# Changing an antibody against a SnoaL-like protein

The target is a SnoaL-like domain-containing protein from a Syntrophomonadaceae bacterium.

Target sequence: MGNEKRENLIIKLAMNFDNDLESKNLEKLPAYFSDDCQIELLGRTLKGREGIGEWLAWLFDNYDELRFVIINVIVKGNILFEEYAFSAVTSDGTKIQSRQAEVIEFDQCNKIRNLRLYFDRIDFAGNLLQHSVSKQEAATIK

Starting antibody Fv, numbered sequentially along each chain: VH: EVQLQQSGAELVKPGASVKLSCTASGFTFDMGSYHWVKQRPEKGLEWIGRISRLPGSTKYDPKFQDKATITADTSSNTAYLQLSSLTSEDTAVYYCAGGEFTPLRYWGQGTTLTVSS VL: DIQMTQSPASLSASVGETVTITCRASGNIIIFLAWYQQKQGKSPQLLVYNAKRLKDGVPSRFSGSGSGTQYSLKINSLQPEDFGSYYCQHTLITPFTFGGGTKLEIK

The predicted pose of the binder on its target:
Amino acid sequence: MGNEKRENLIIKLAMNFDNDLESKNLEKLPAYFSDDCQIELLGRTLKGREGIGEWLAWLFDNYDELRFVIINVIVKGNILFEEYAFSAVTSDGTKIQSRQAEVIEFDQCNKIRNLRLYFDRIDFAGNLLQHSVSKQEAATIK
Amino acid sequence: EVQLQQSGAELVKPGASVKLSCTASGFTFDMGSYHWVKQRPEKGLEWIGRISRLPGSTKYDPKFQDKATITADTSSNTAYLQLSSLTSEDTAVYYCAGGEFTPLRYWGQGTTLTVSS
Amino acid sequence: DIQMTQSPASLSASVGETVTITCRASGNIIIFLAWYQQKQGKSPQLLVYNAKRLKDGVPSRFSGSGSGTQYSLKINSLQPEDFGSYYCQHTLITPFTFGGGTKLEIK
């Protein structure tokens, strides 16, 4: 497959993945990943299908509504860089907005082998910033 | 070593309120949550609800929606369960539990609540 | 909400026997099922998470299996310390409901 055709397929796969995240399609979502995949966020590394499942169960338990609005997508070879606006509604009705970036590495079968997610923890400090959350901690996080 | 230390036993009158506490040590809660579980004498376990650190939200079993309030103080790594309008049906042991991607990985020792006239 | 049906409610067995406890979920929980052991007068303790993963320090005579809506905990060669109560719980989407429990007693 030519580089341009593969890069177009990778963009389509990423869009389908985002749609399945928004619809909470737990049945389809693991199939996007290779068996030896890993996801990195907040200093954690989650591995394999079990790790994906743990991440997705946590994500869907904490947010009743999820939406991804794509800002930029850049693909070179088997590497996708995506910038997006994440919005969500939490279990207790709080609205969350977070500008995020992700780097996705695909394997030769166009499965996600590595997903690295970057975002500001303070975007999610809503209820954590209630009266007991340290202002110093929030300021240093940004 | 992760530990969940719960507050001591409570003896309270019907109609009152009570606030139980659970303090974690050796556990980072960035992706984690505190859970509260009720066990009446000679009965099974009932999940009451949880509070997460990110995004700091709560969820309750519908049975407890009007009975229980879960809060947390991140500076002291402590979760709280407040029970209101106490009746004899609230007499139970209350456990806190917590974890990250395994949500009830660690368990506290339990707090006995007795509601008596 | 997903409900967990656990069976049997009680079970008598001798040391050295093999027993199996089952749980059925009212909806697909994929693999997100945990097993807990509660000894008399103690708090529950995690044995198995994600259907088949043993918590560190749990003896290999315990094994979990299942996916979707049907799950089992098997205890090979029962030891005296294995008697007590066992609970399943799904951990997919709140409420994280428990099964009704199984009291495992010495025959």

All structures here, and all judgments of whether binding rises, falls or holds, are computed rather than measured.

## Round 1

Q: Take heavy-chain Thr28 to Tyr, Pro55 to Phe and Phe101 to Arg, together with light-chain Asn50 to Lys. Is predicted binding up, down or flat?

A: Flat, so the starting design remains the baseline. The antibody adopts a different pose. Heavy-chain Tyr28 finds no lasting partner, Phe55 gives up proline's packing on target Asn62, Tyr63 and Thr90, and Arg101 trades a largely hydrophobic patch for a salt bridge to target Asp61. Light-chain Lys50 replaces hydrogen bonds to target Glu50 and Glu54 with salt bridges. Gains may offset losses, but we cannot separate the four effects.

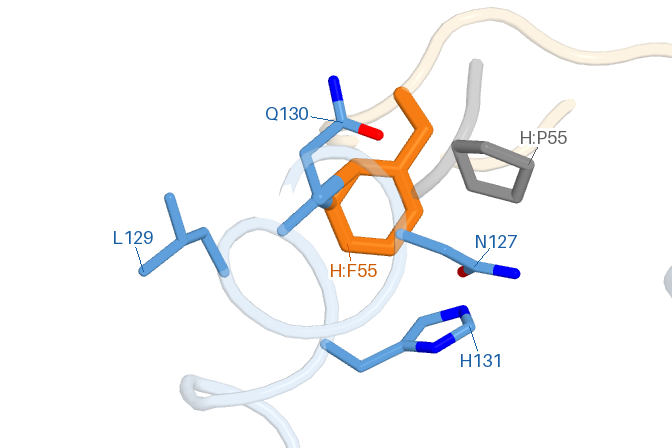
Heavy-chain Pro55 to Phe near target Asn127, Leu129 and His131, with the old binder laid onto the new pose, the old side chain gray, the new one orange and target residues blue. The close-ups each come from a single predicted structure, whose polar contacts are dashed; the text goes by what most predictions agree on, which may be fewer bonds.

## Round 2

Q: Does heavy-chain Leu54 to Val, in CDR-H2, make the modelled antibody hold the target better?

A: Yes, predicted binding improves greatly, and this becomes the baseline. Leucine only grazes the target, whereas valine settles against its Trp58, Asn62 and Tyr63. The pose shifts: heavy-chain Pro55 exchanges its old packing for contact with target Asn127 and a backbone hydrogen bond to Thr90, while heavy-chain Asp30 gains a salt bridge to target Arg44. The shorter side chain probably lets the loop seat more snugly.

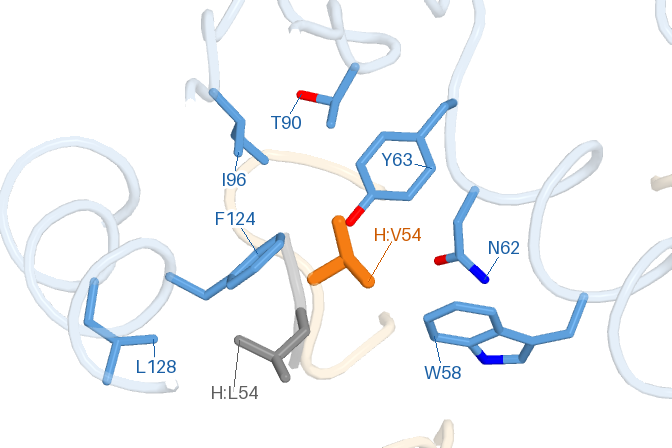
Heavy-chain Leu54 to Val among target Trp58, Asn62 and Tyr63.

## Round 3

Q: Might the heavy-chain Gly56 to Thr variant be expected to bind more poorly?

A: Yes, much poorer binding is expected, and the baseline stays. The backbone of this CDR-H2 glycine hydrogen-bonds to target Thr90, Ser91 and Asp92. Threonine bonds to the backbone of target Phe124 instead, and heavy-chain Val54 leaves its newly found partners. Glycine permits close approaches and unusual backbone angles, which this loop may need.

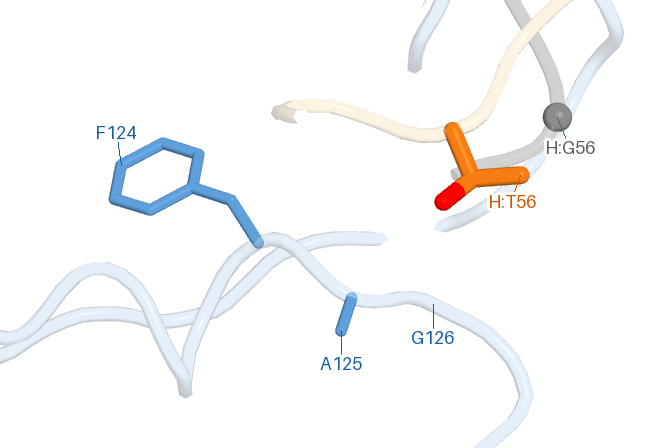
Heavy-chain Gly56 to Thr near target Phe124, Ala125 and Gly126, with the old binder laid onto the new pose.

## Round 4

Q: Is heavy-chain Pro55 to Leu deleterious to predicted binding?

A: Yes, severely, so we keep proline. In the baseline it rests on target Ile96 and Asn127, and its backbone bonds to Thr90. The leucine variant cannot be placed reliably on the target. Leucine is also hydrophobic, so the missing ingredient may be proline's ring, which restrains the loop.

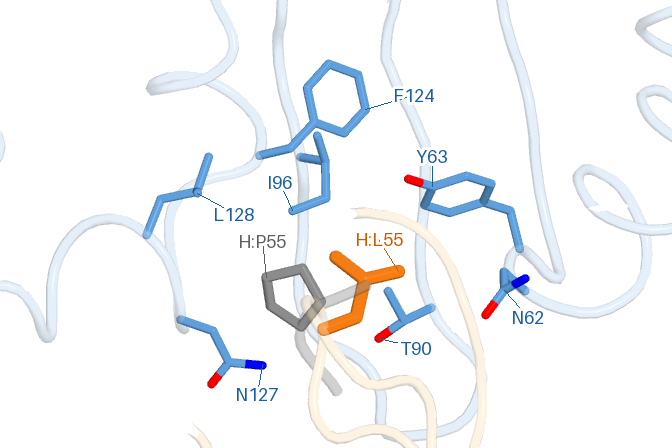
Heavy-chain Pro55 to Leu near target Thr90, Ile96 and Asn127.

## Round 5

Q: Does heavy-chain Val54 to Thr impair binding in the prediction?

A: Yes, predicted binding is badly impaired, and valine stays. No dependable pose emerges. Threonine has nearly valine's shape but puts a hydroxyl in place of a methyl, which plausibly suits the aromatic rings of target Trp58 and Tyr63 poorly. Together with leucine's showing, this suggests the site needs something both compact and nonpolar.

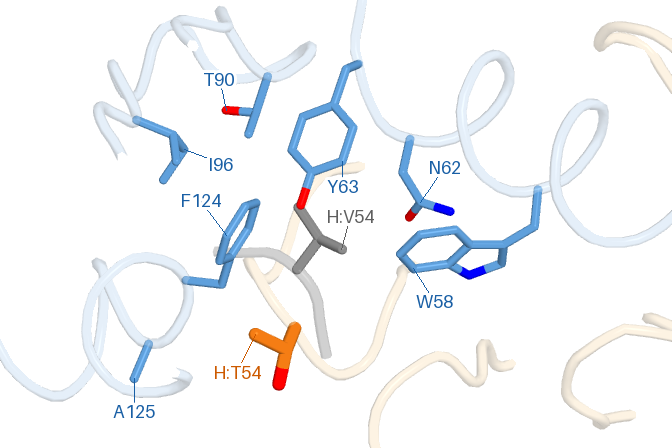
Heavy-chain Val54 to Thr beside target Trp58, Asn62 and Tyr63.

## Round 6

Q: After heavy-chain Glu100 to Asp, in CDR-H3, is computed binding up, down or flat?

A: Down, so glutamate is retained. Either acid forms a salt bridge with target Arg44, but aspartate is one carbon shorter and the pose shifts. Despite some new packing elsewhere, heavy-chain Asp30 loses its salt bridge to target Arg121, and heavy-chain Met31 leaves target Leu42. Keeping the bridge with less reach may pull the neighbors out of place.

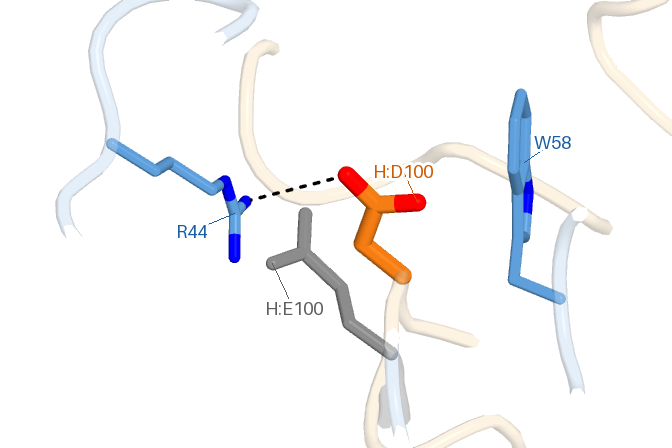
Heavy-chain Glu100 to Asp with target Arg44 and Trp58.

## Round 7

Q: What is your view of heavy-chain Met31 to Phe, in CDR-H1: is it predicted to help the antibody stick?

A: Yes, predicted binding improves, giving us a new baseline. Phenylalanine keeps methionine's contacts with target Leu41, Leu42 and Trp58, including the backbone hydrogen bond to Trp58, and adds packing against Arg44. A broad, rigid ring probably fills this hydrophobic patch better, enough to outweigh lost light-chain contacts with target Leu26 and Glu27.

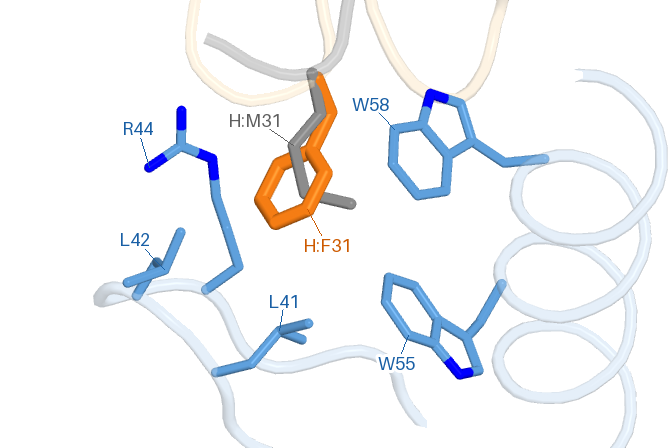
Heavy-chain Met31 to Phe among target Leu41, Leu42, Arg44 and Trp58.

## Round 8

Q: Would you expect heavy-chain Pro55 to Asp to weaken binding?

A: Yes, far weaker binding is predicted, and the change is dropped. Proline now lies against target Phe124 while still bonding to Thr90. With aspartate, the model finds no convincing placement. The change likely loosens the loop, and it also brings a charge to a nonpolar contact.

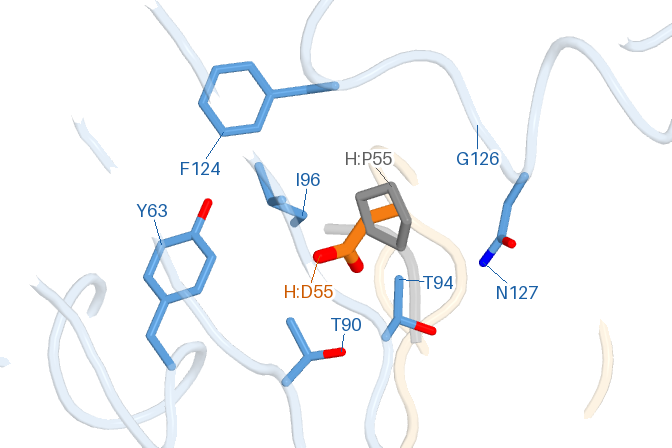
Heavy-chain Pro55 to Asp near target Thr90, Ile96 and Phe124, with the variant laid onto the earlier design's pose.

## Round 9

Q: With heavy-chain Phe31 now in place, is heavy-chain Pro55 to Leu deleterious in the model?

A: Yes, predicted binding again falls sharply, and the baseline holds. Proline's contacts with target Thr90 and Phe124 give way to an uncertain pose. The improved CDR-H1 apparently cannot make up for disturbing CDR-H2.

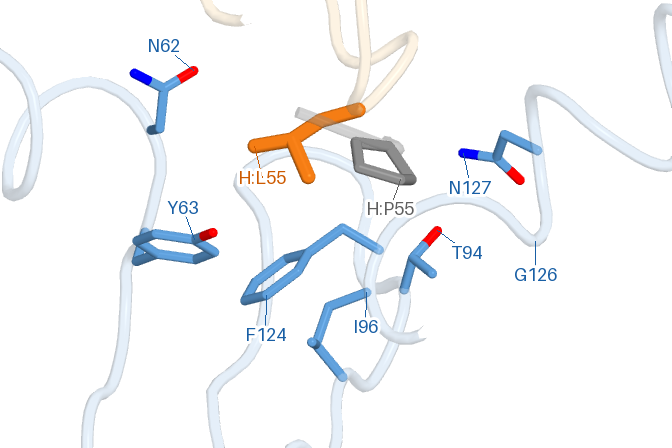
Heavy-chain Pro55 to Leu near target Tyr63, Ile96 and Phe124.

## Round 10

Q: Is heavy-chain Ser52 to Asn predicted to impair binding?

A: Yes, heavily, so serine remains. Its small hydroxyl hydrogen-bonds to target Asn62 from CDR-H2. Asparagine can form hydrogen bonds too, yet the variant has no trustworthy pose. Perhaps the larger amide cannot fit the same space.

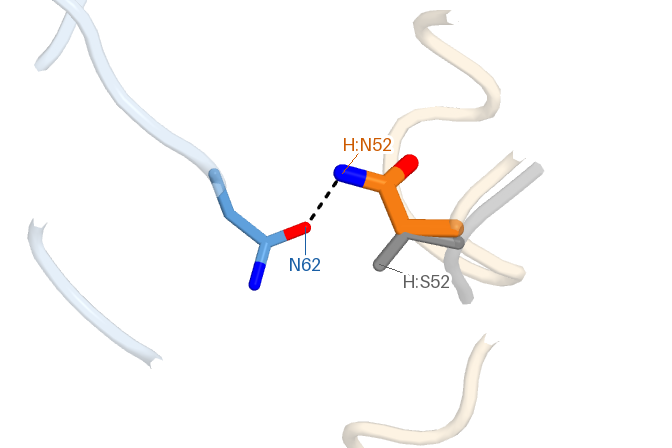
Heavy-chain Ser52 to Asn beside target Asn62.

## Round 11

Q: Where does heavy-chain Thr28 to Ala send predicted binding: up, down or flat?

A: Far down, and we keep threonine. This CDR-H1 residue merely brushes target Arg44, yet the alanine variant cannot be docked with confidence. The contacts do not explain a loss this large.

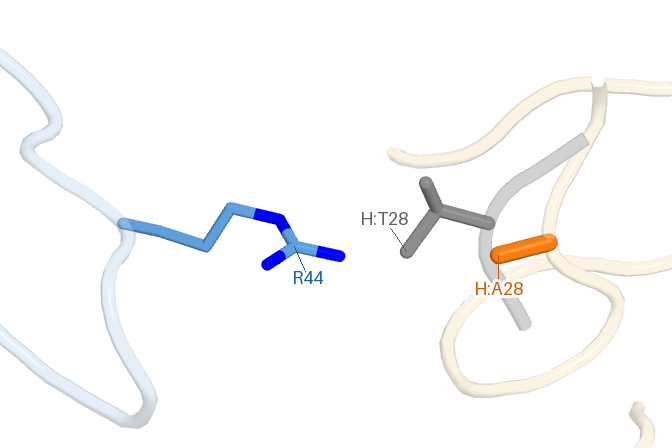
Heavy-chain Thr28 to Ala near target Arg44, with the variant laid onto the earlier design's pose.

## Round 12

Q: Does heavy-chain Pro55 to Tyr give a better predicted grip on the target?

A: No, predicted binding is much worse, and proline stays. An aromatic ring might seem a good partner for target Phe124, but no reliable complex forms in the model. Like leucine and aspartate, tyrosine probably fails to maintain the loop's shape. The similar phenylalanine in round 1 came with other changes and a different pose, so it does not show that a large ring fits here.

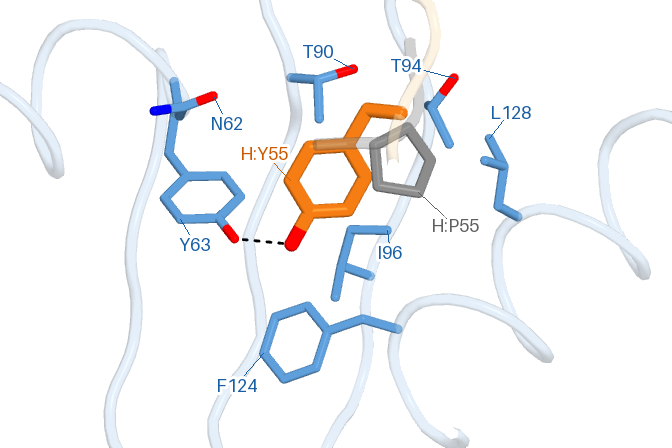
Heavy-chain Pro55 to Tyr near target Thr90, Ile96 and Phe124.

## Round 13

Q: Might heavy-chain Phe101 to Pro be expected to bind less well?

A: Yes, a steep drop is expected, so the baseline is unchanged. This CDR-H3 phenylalanine lies against target Leu46, Glu54 and Trp58, while the proline variant has no well-defined pose. Proline offers less surface and may distort this loop.

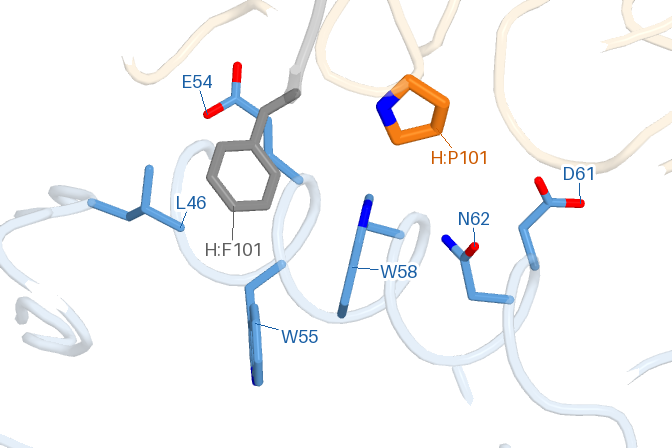
Heavy-chain Phe101 to Pro near target Leu46, Glu54 and Trp58, with the variant laid onto the earlier design's pose.

## Round 14

Q: Are light-chain Ile30 to Tyr, Phe32 to Asn, Ile93 to Asn and Thr94 to Ser, taken together, deleterious to predicted binding?

A: No, they are predicted to be advantageous, and all are carried forward. In CDR-L1, Tyr30 packs against target Leu26 and hydrogen-bonds to Glu27, where isoleucine had no lasting contact. Asn32 largely gives up phenylalanine's packing on target Gly53, Glu54 and Ala57.

In CDR-L3, position 93 still only skims target Asp61, and Ser94 keeps threonine's hydrogen bonds to it but loses the packing. Light-chain Phe96 and heavy-chain Lys59 also gain contacts with that aspartate, while light-chain Asn50 loses its bond to target Glu50. No single change can be credited.

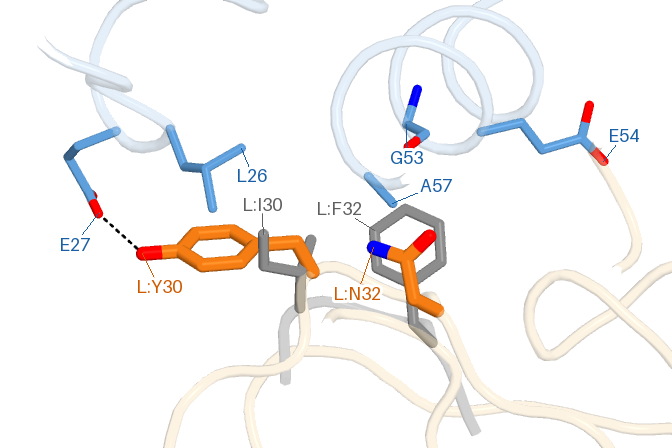
Light-chain Ile30 to Tyr and Phe32 to Asn with target Leu26, Glu27, Gly53, Glu54 and Ala57.

## The resulting design

The best design combines heavy-chain Val54 and Phe31 with light-chain Tyr30, Asn32, Asn93 and Ser94. It has a confidently modelled interface and is predicted to bind far better than the start.

Its sequence: VH: EVQLQQSGAELVKPGASVKLSCTASGFTFDFGSYHWVKQRPEKGLEWIGRISRVPGSTKYDPKFQDKATITADTSSNTAYLQLSSLTSEDTAVYYCAGGEFTPLRYWGQGTTLTVSS VL: DIQMTQSPASLSASVGETVTITCRASGNIYINLAWYQQKQGKSPQLLVYNAKRLKDGVPSRFSGSGSGTQYSLKINSLQPEDFGSYYCQHTLNSPFTFGGGTKLEIK

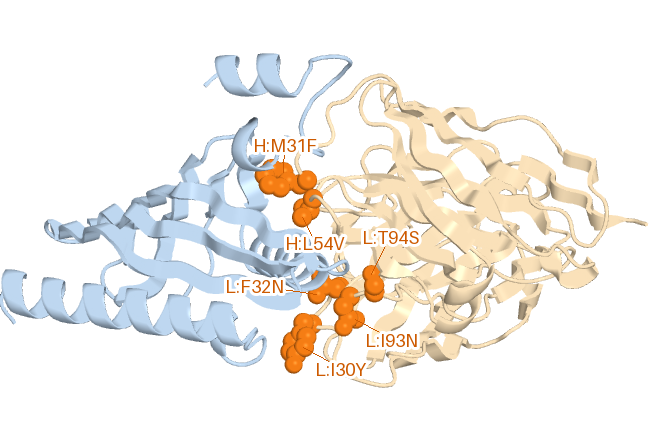
The whole final complex, with the target pale blue, the binder pale orange and side chains that differ from the start as orange spheres.

## What this target wants

The predictions favor nonpolar side chains around target Trp58: aromatic rings at heavy-chain 31 and 101, and a compact valine at 54. They favor a CDR-H2 that retains Ser52, Pro55 and Gly56, holding the loop against target Asn62 and the stretch from Thr90 to Asp92.

Polar contacts surround this core. Heavy-chain Asp30 pairs with target Arg44 and Arg121, and Glu100 reaches Arg44. Target Asp61 takes a salt bridge from heavy-chain Arg50 and hydrogen bonds from light-chain Ser94. Light-chain Tyr30 covers target Leu26 and Glu27, though it is favored only as part of a group.

In the heavy chain, the predictions argue against replacing Pro55, enlarging Ser52 or Gly56, making 54 polar or longer, shortening Glu100, putting proline at 101, and trimming Thr28 to alanine, however peripheral it looks.